The target was the immunity protein Imm1 from Saccharothrix.

Target sequence: MHGLLIYYFSGDNRADEPVTVDSEVALDDVLSEILANPQPHPTVVYAEIRPTIGLPGLPDHQLKFDLDTQHHVGAVHLFGPKDFLEAGVTSGADDTTAWIALPRQTDTWVPSDVTLYIDRDTEFPKEATLQLSLLRELLHEFMRTGKRPICVG

Starting minibinder: MTFEEALEKFLNVAAYIEKISREENLSLSELRERAKEFIRNNFLKSEVPSLLNFLSYYMDYIRMRRR

Here is the predicted structure of the unmutated complex.
């Protein structure tokens, strides 16, 4: 199991120092803290196993999620190379460098008063709303594989 | 374009961001808007979506490192 670097607001940490998690318990503890302390920005996650791009220090990828603690839902955005975004598939020319996770059951309830953000200017589509249990499963899979989780579409 | 092709082109955007950050007293919001304008004016329409994805990633990285 490989470590994740998680940037989120906690006490005096203004999401400028990562918390490293390398176990399922540590990941669940971070998620519990985020749920107890609503975040002013989406939470940013990097997998330690993956390479850097260009000069040293820049990860080649990013996982980002936002939560609605009242409704227990969230959404996940991934950015990165094709081998990160597509598990074992390298089909065709792909102009997409980002992916938004979708629940595999498309008839899932979508709260009308929930707004989830990728960044200050960009909202997740309502169809990307995930139940918290699925988002948790997604993050655990990401920690194990360092790749696009298959538990979502 | 591929991720690698977009990265090569994005290095020009990153250089622009670093330059105006040194030369002007801009907020992160102002930097982001200037970078969006630079991307739209200097790259093909087909390239813009990938470069904007890189910009979002890069601006998050800058925000986390500016402390």
């Amino acid at each position: 199991m490989h470590g994740l670097l998680i940037y989120y607001f906690s006490g005096d940490n203004r999401a400028d120092e990562p918390v490293t998690v390398d176990s399922e318990v540590a990941l669940d503890d971070v998620l519990s803290e985020i749920l107890a302390n609503p975040q002013p920005h989406p939470t940013v996650v990097y997998a330690e196993i993956r390479p850097t791009i260009g000069l040293p220090g820049l990860p080649d990828h990013q996982l980002k999620f936002d939560l609605d603690t009242q409704h227990h839902v969230g959404a996940v955005h991934l950015f990165g190379p094709k081998d990160f975004l597509e598990a074992g598939v390298t089909s065709g020319a792909d102009d997409t460098t980002a992916w938004i996770a979708l629940p595999r059951q498309t008839d899932t309830w979508v709260p009308s008063d929930v707004t989830l953000y990728i960044d200050r200017d960009t909202e997740f589509p309502k169809e990307a709303t995930l139940q918290l249990s699925l988002l948790r499963e997604l993050l655990h899979e990401f920690m194990r594989t360092g790749k696009r989780p298959i538990c979502v579409g | 374009m591929t991720f690698e092709e977009a990265l090569e082109k994005f290095l020009n955007v990153a250089a622009y961001i670093e330059k105006i950050s040194r030369e002007e007293n801009l907020s992160l919001s102002e930097l982001r808007e200037r970078a969006k304008e630079f991307i739209r004016n200097n790259f093909l329409k087909s390239e813009v979506p990938s470069l904007l994805n890189f910009l979002s990633y890069y601006m998050d990285y800058i925000r986390m490192r500016r402390r």

All structures and binding outcomes here were computed predictions, not measurements.

The first variant carried Y57T, in the binder's third helix. Y57 had rested against target I53, Q62 and F79 and hydrogen-bonded to the backbone of target P59. Predicted binding after this change was reduced, and the starting design remained the incumbent, the best so far. The variant could not be placed reliably on the target, perhaps because threonine was too short to replace either the ring or its hydrogen bond.

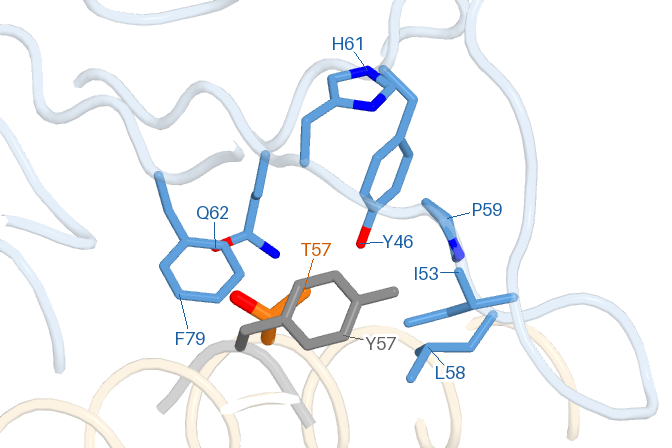
Y57T near target I53, P59, Q62 and F79, with the old side chain gray, the new one orange and target residues blue. The close-ups each come from a single predicted structure, whose polar contacts are dashed; the description keeps to bonds found in a majority of the models.

N53D and Y61F came together in the third helix. N53 had touched target F79 and A98 and hydrogen-bonded to T97; Y61 had covered target G57, L58 and P59, bonding to the G57 backbone. The variant was predicted to be a better binder and became the incumbent. D53 preserved the asparagine's contacts, F61 touched only target L58, and binder R67 left target D16. The tyrosine's hydrogen bond seemed dispensable, but the contacts did not explain the gain.

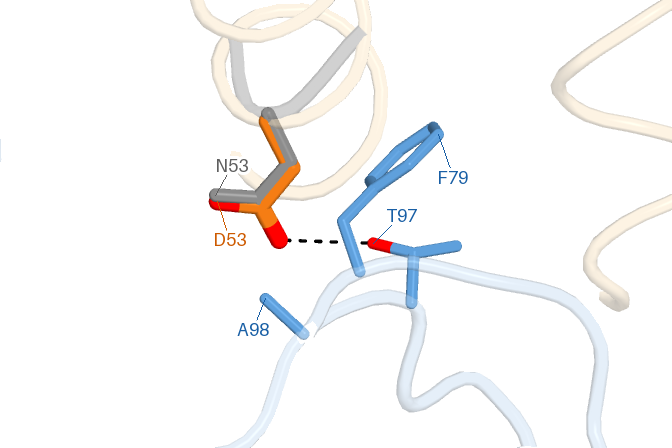
N53D beside target F79, T97 and A98.

D53Q altered that aspartate, while M64Y replaced a third-helix methionine lying against the target's strand residues Y7, V44 and Y46. For predicted binding, the pair was severely detrimental and was dropped. No dependable pose emerged. Either larger side chain might have crowded its site.

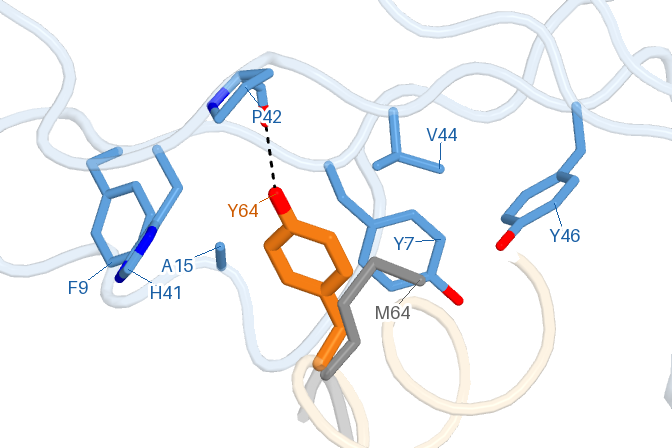
M64Y near target Y7, V44 and Y46.

F3I was paired with D60W. In the first helix, F3 had nestled against target F79, G80, P81 and T97; in the third, binder D60 had formed a salt bridge with target K64. Applied to the incumbent, these changes yielded a much looser predicted binder, whose placement was uncertain. Losing the ring, trading a charge pair for bulk, or both could have been responsible.

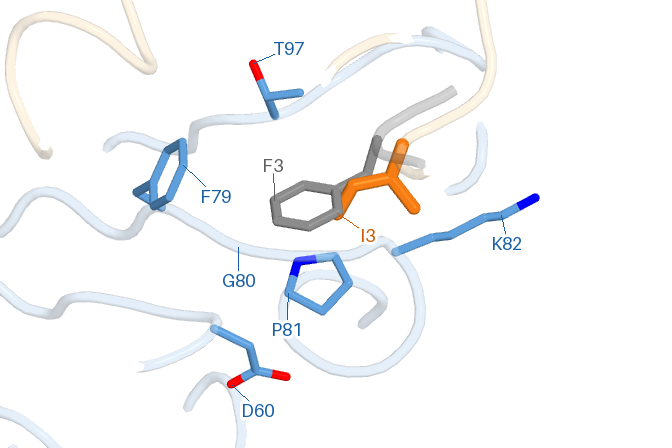
F3I, overlaid on the earlier design's pose, near target F79, G80, P81 and T97.

M1L and T2V changed the binder's N-terminus, where the M1 backbone had hydrogen-bonded to target D95 and T2 had grazed it. When introduced, they had little effect on predicted binding and were not kept. L1 made no lasting contact, but V2 met target D95, and binder F10, L11 and D60 reached target F79, G54 and V44, respectively. Added contacts did not necessarily mean a better design.

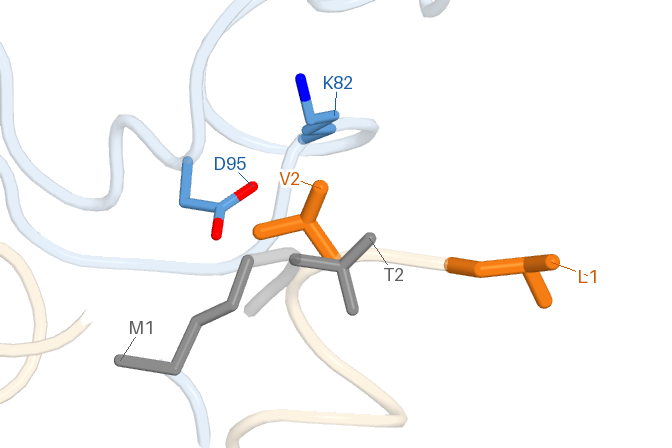
M1L and T2V near target K82 and D95.

S50V and Y57M both removed third-helix hydroxyls. S50 had bonded to the backbone of target D95, and Y57 to that of target P59 while touching Q62 and F79. Modelled binding after these changes fell sharply, so the incumbent stood. With no trustworthy pose to inspect, the missing hydrogen bonds and ring were only plausible causes.

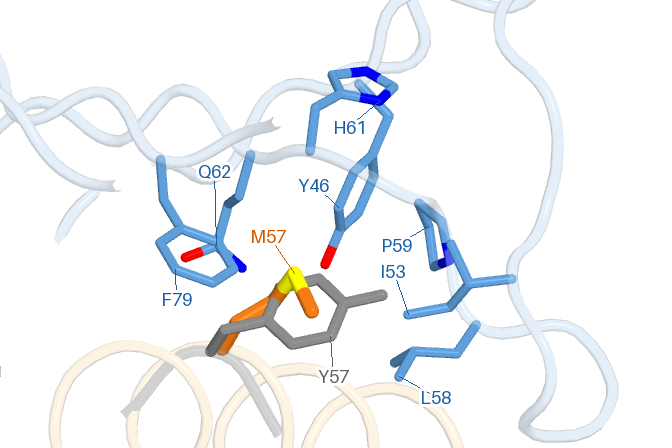
Y57M near target P59, Q62 and F79.

F3L replaced the ring lying on target F79, G80, P81 and T97, and S56T replaced a third-helix serine hydrogen-bonded to target D119. The prediction was a far worse binder, and both were discarded. No clear binding arrangement was found. Leucine may have been a poor substitute for a flat ring, or threonine's extra methyl may have got in the way.

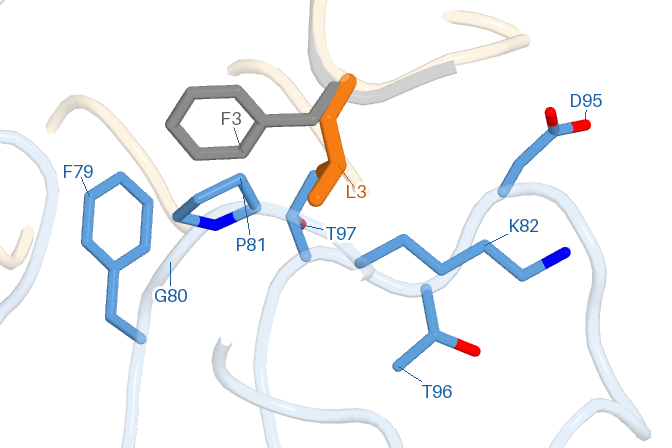
F3L, overlaid on the earlier design's pose, near target F79, G80, P81 and T97.

D53E lengthened the acid beside target F79, T97 and A98, while R63S shortened a third-helix residue touching target H41. For computed binding, the combination was highly detrimental and was set aside. The pose was unresolved. As with glutamine, position 53 may have lacked room for a longer side chain, though neither substitution was tested alone.

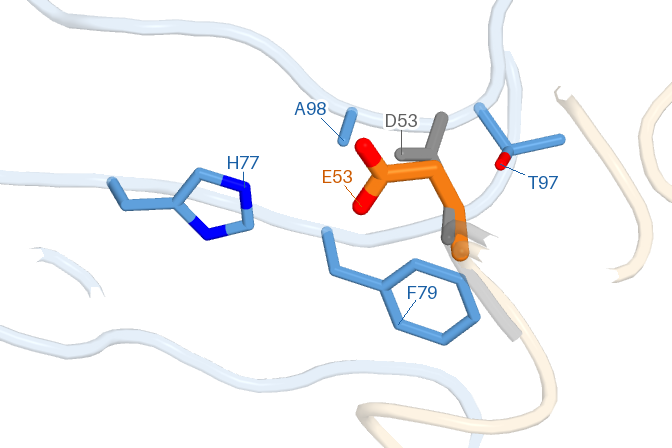
D53E near target H77, F79, T97 and A98.

F61I exchanged the ring resting on target L58 for a branched aliphatic group. Applied alone, it yielded a tighter predicted binder, which became the incumbent. I61 still touched L58, so the contacts offered no explanation. Possibly a compact hydrophobic residue fitted this target loop better than either aromatic one.

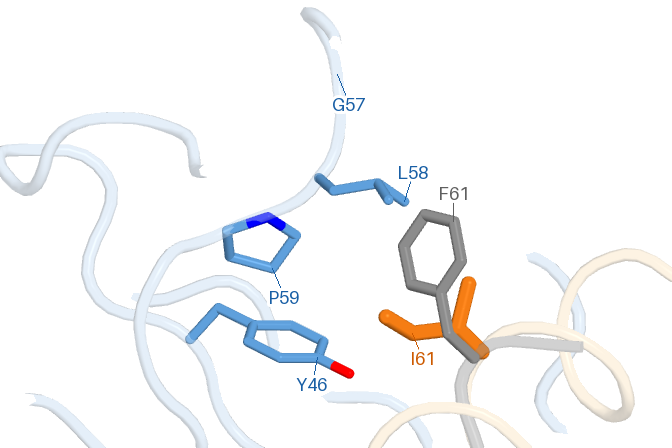
F61I near target Y46, G57, L58 and P59.

N12E placed a charge at a first-helix position that had made no consistent target contact. Its introduction left predicted binding essentially unchanged, and the incumbent stayed. E12 found no stable partner either, presumably because it lay outside the interface.

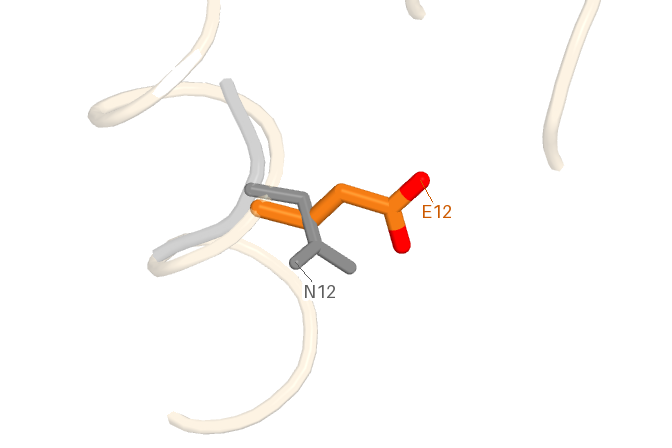
N12E, with no target residue near enough to show.

F3Y added a hydroxyl to the ring on target F79, G80, P81 and T97, and M64F replaced the methionine on target Y7, V44 and Y46. Predicted binding after the pair improved, and both were carried forward. Each kept its neighbours, and Y3 added a hydrogen bond to the backbone of target D60. Elsewhere, the binder's own D60 gained a hydrogen bond to target Q62, while binder S29 lost its bond to target R120. The new polar contacts, aromatic packing at position 64, or both may have helped.

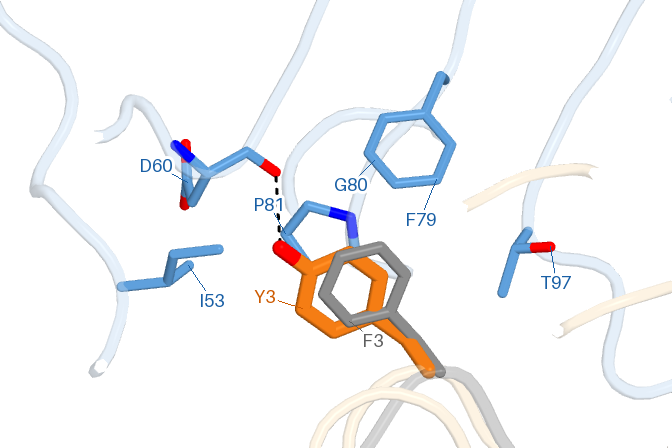
F3Y near target D60, F79, G80, P81 and T97.

Y57L removed the tyrosine that touched target Q62 and F79 and bonded to the P59 backbone. For modelled binding, it was strongly detrimental and was rejected. L57 lay against target Y46, L58, P59 and F79 without that bond. Binder I61 and R65 gained contacts nearby, but binder R32 lost its salt bridge to target D119, and D53 left target A98. The binder appeared to have shifted, suggesting that tyrosine helped set its position.

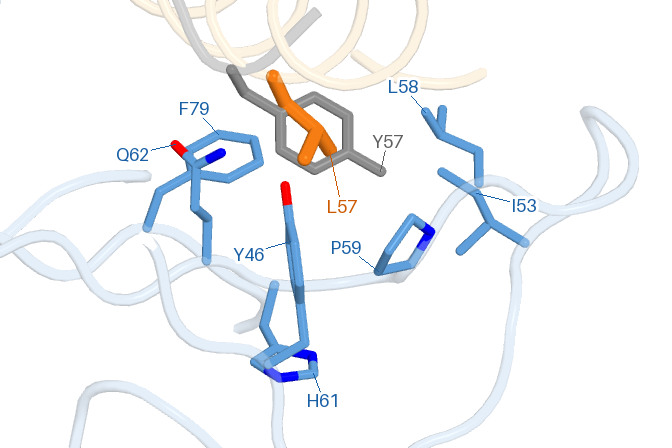
Y57L near target Y46, L58, P59, Q62 and F79.

E33K reversed a second-helix charge that had sat near the likewise negative target D121, and R67A trimmed the C-terminal residue, which had brushed target D16. Together they yielded a tighter binder in the prediction, and a new incumbent. K33 had no persistent partner, while A67 settled against D16. Relief of repulsion was a plausible reason, though the alanine might also have contributed.

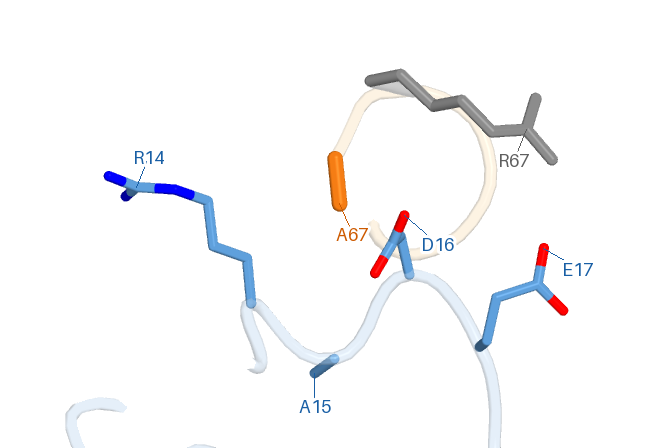
R67A near target R14, A15, D16 and E17.

K36R changed a second-helix lysine salt-bridged to target D121, and F64L changed the ring on target Y7, V44 and Y46. When introduced, they impaired predicted binding and were not retained. R36 only skimmed target D121 and T122, L64 no longer reached Y46, and binder D60 lost its bond to target Q62. Keeping charge and hydrophobicity apparently did not make up for altered shape.

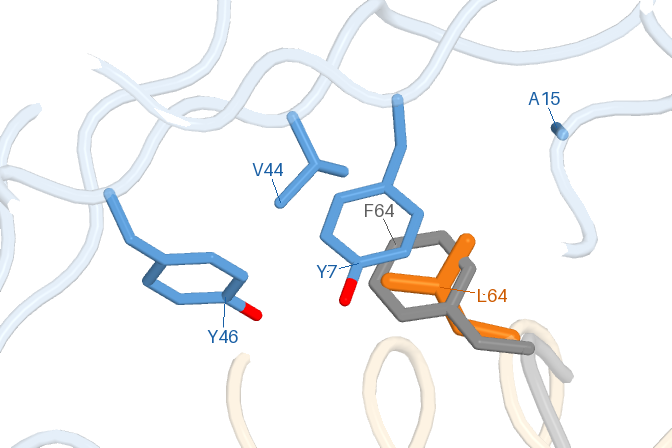
F64L near target Y7, A15, V44 and Y46.

Y57F came with R63M. Y57 had contacted target I53, P59, Q62 and F79, and R63 had leaned on target H41. Computed binding after these changes was reduced, leaving the incumbent in place. M63 still touched H41, but F57 lost I53 and the hydrogen bond to P59. Binder F64 moved from target Y46 toward F9 and A15, and binder A67 left target D16. The missing hydroxyl was a likely contributor, although R63M could not be excluded.

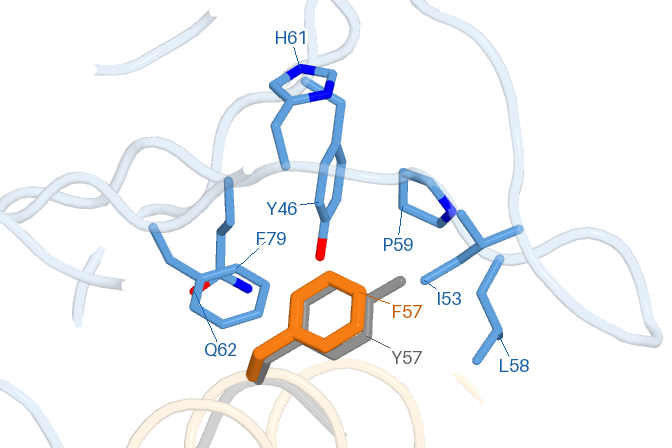
Y57F near target I53, P59, Q62 and F79.

R63E reversed the charge beside target H41, while F64Y added a hydroxyl to the ring on target Y7, V44 and Y46. The variant was predicted to be a worse binder and was dropped. Yet E63 hydrogen-bonded to H41 and formed a salt bridge with target R120, and Y64 bonded to the backbones of target Y7 and P42. Losses may have outweighed these gains: Y64 left target Y46, binder D60 lost its bond to target Q62, and binder A67 left target D16.

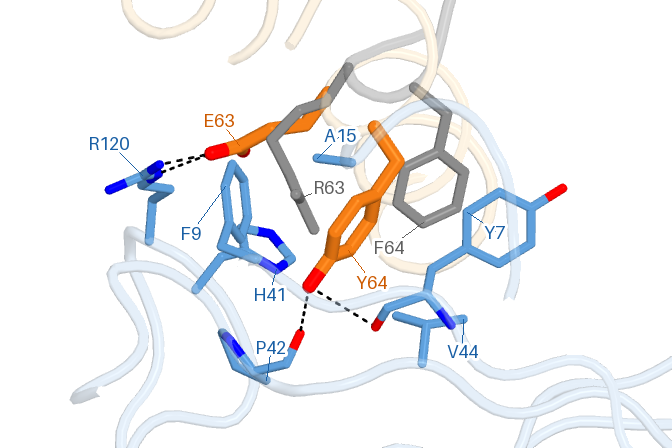
F64Y and R63E near target Y7, H41, P42, V44 and R120.

Y3R replaced the tyrosine that lay on target F79, G80, P81 and T97 and bonded to the target D60 backbone. For predicted binding, the change was detrimental, and the incumbent held. R3 instead formed a salt bridge with target D83 and a backbone hydrogen bond with target D94, while binder D53 lost its bond to target T97. The new polar contacts apparently could not replace the seated ring.

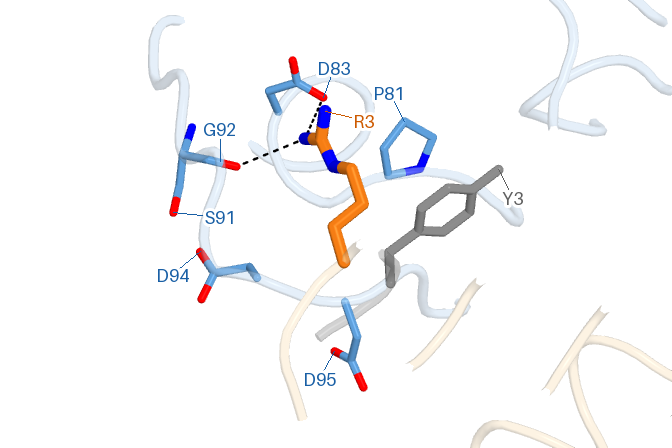
Y3R, with the old binder overlaid on the new pose, near target P81, D83 and D94.

The best design overall carried F3Y, E33K, N53D, Y61I, M64F and R67A. It was predicted to bind far better than the start, with a confidently modelled interface.

Final sequence: MTYEEALEKFLNVAAYIEKISREENLSLSELRKRAKEFIRNNFLKSEVPSLLDFLSYYMDIIRFRRA

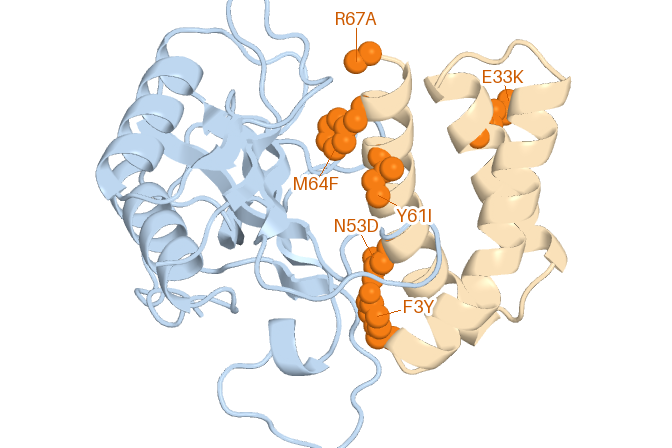
The final complex, with the target pale blue, the binder pale orange and side chains that differ from the start as orange spheres.

The predictions favored a binder built around aromatic side chains. Tyrosines at positions 3 and 57 both lay against target F79 and hydrogen-bonded to the target backbone, while phenylalanine at 64 covered target Y7, V44 and Y46. Around them, the preferred design had isoleucine at 61 against target L58 and a short aspartate at 53 beside target T97. Its charges complemented the target's: binder R32, K36 and D60 paired with target D119, D121 and K64, respectively, and position 33 no longer held an acid near D121.

The predictions argued most directly against replacing binder Y57 or putting arginine at position 3. With less certainty, because the changes came in pairs, they also disfavored aliphatic residues at 3, longer side chains at 53, tryptophan at 60, leucine or tyrosine at 64, and replacing binder K36, S50, S56 or R63. New contacts tended not to pay when they displaced the aromatic anchors.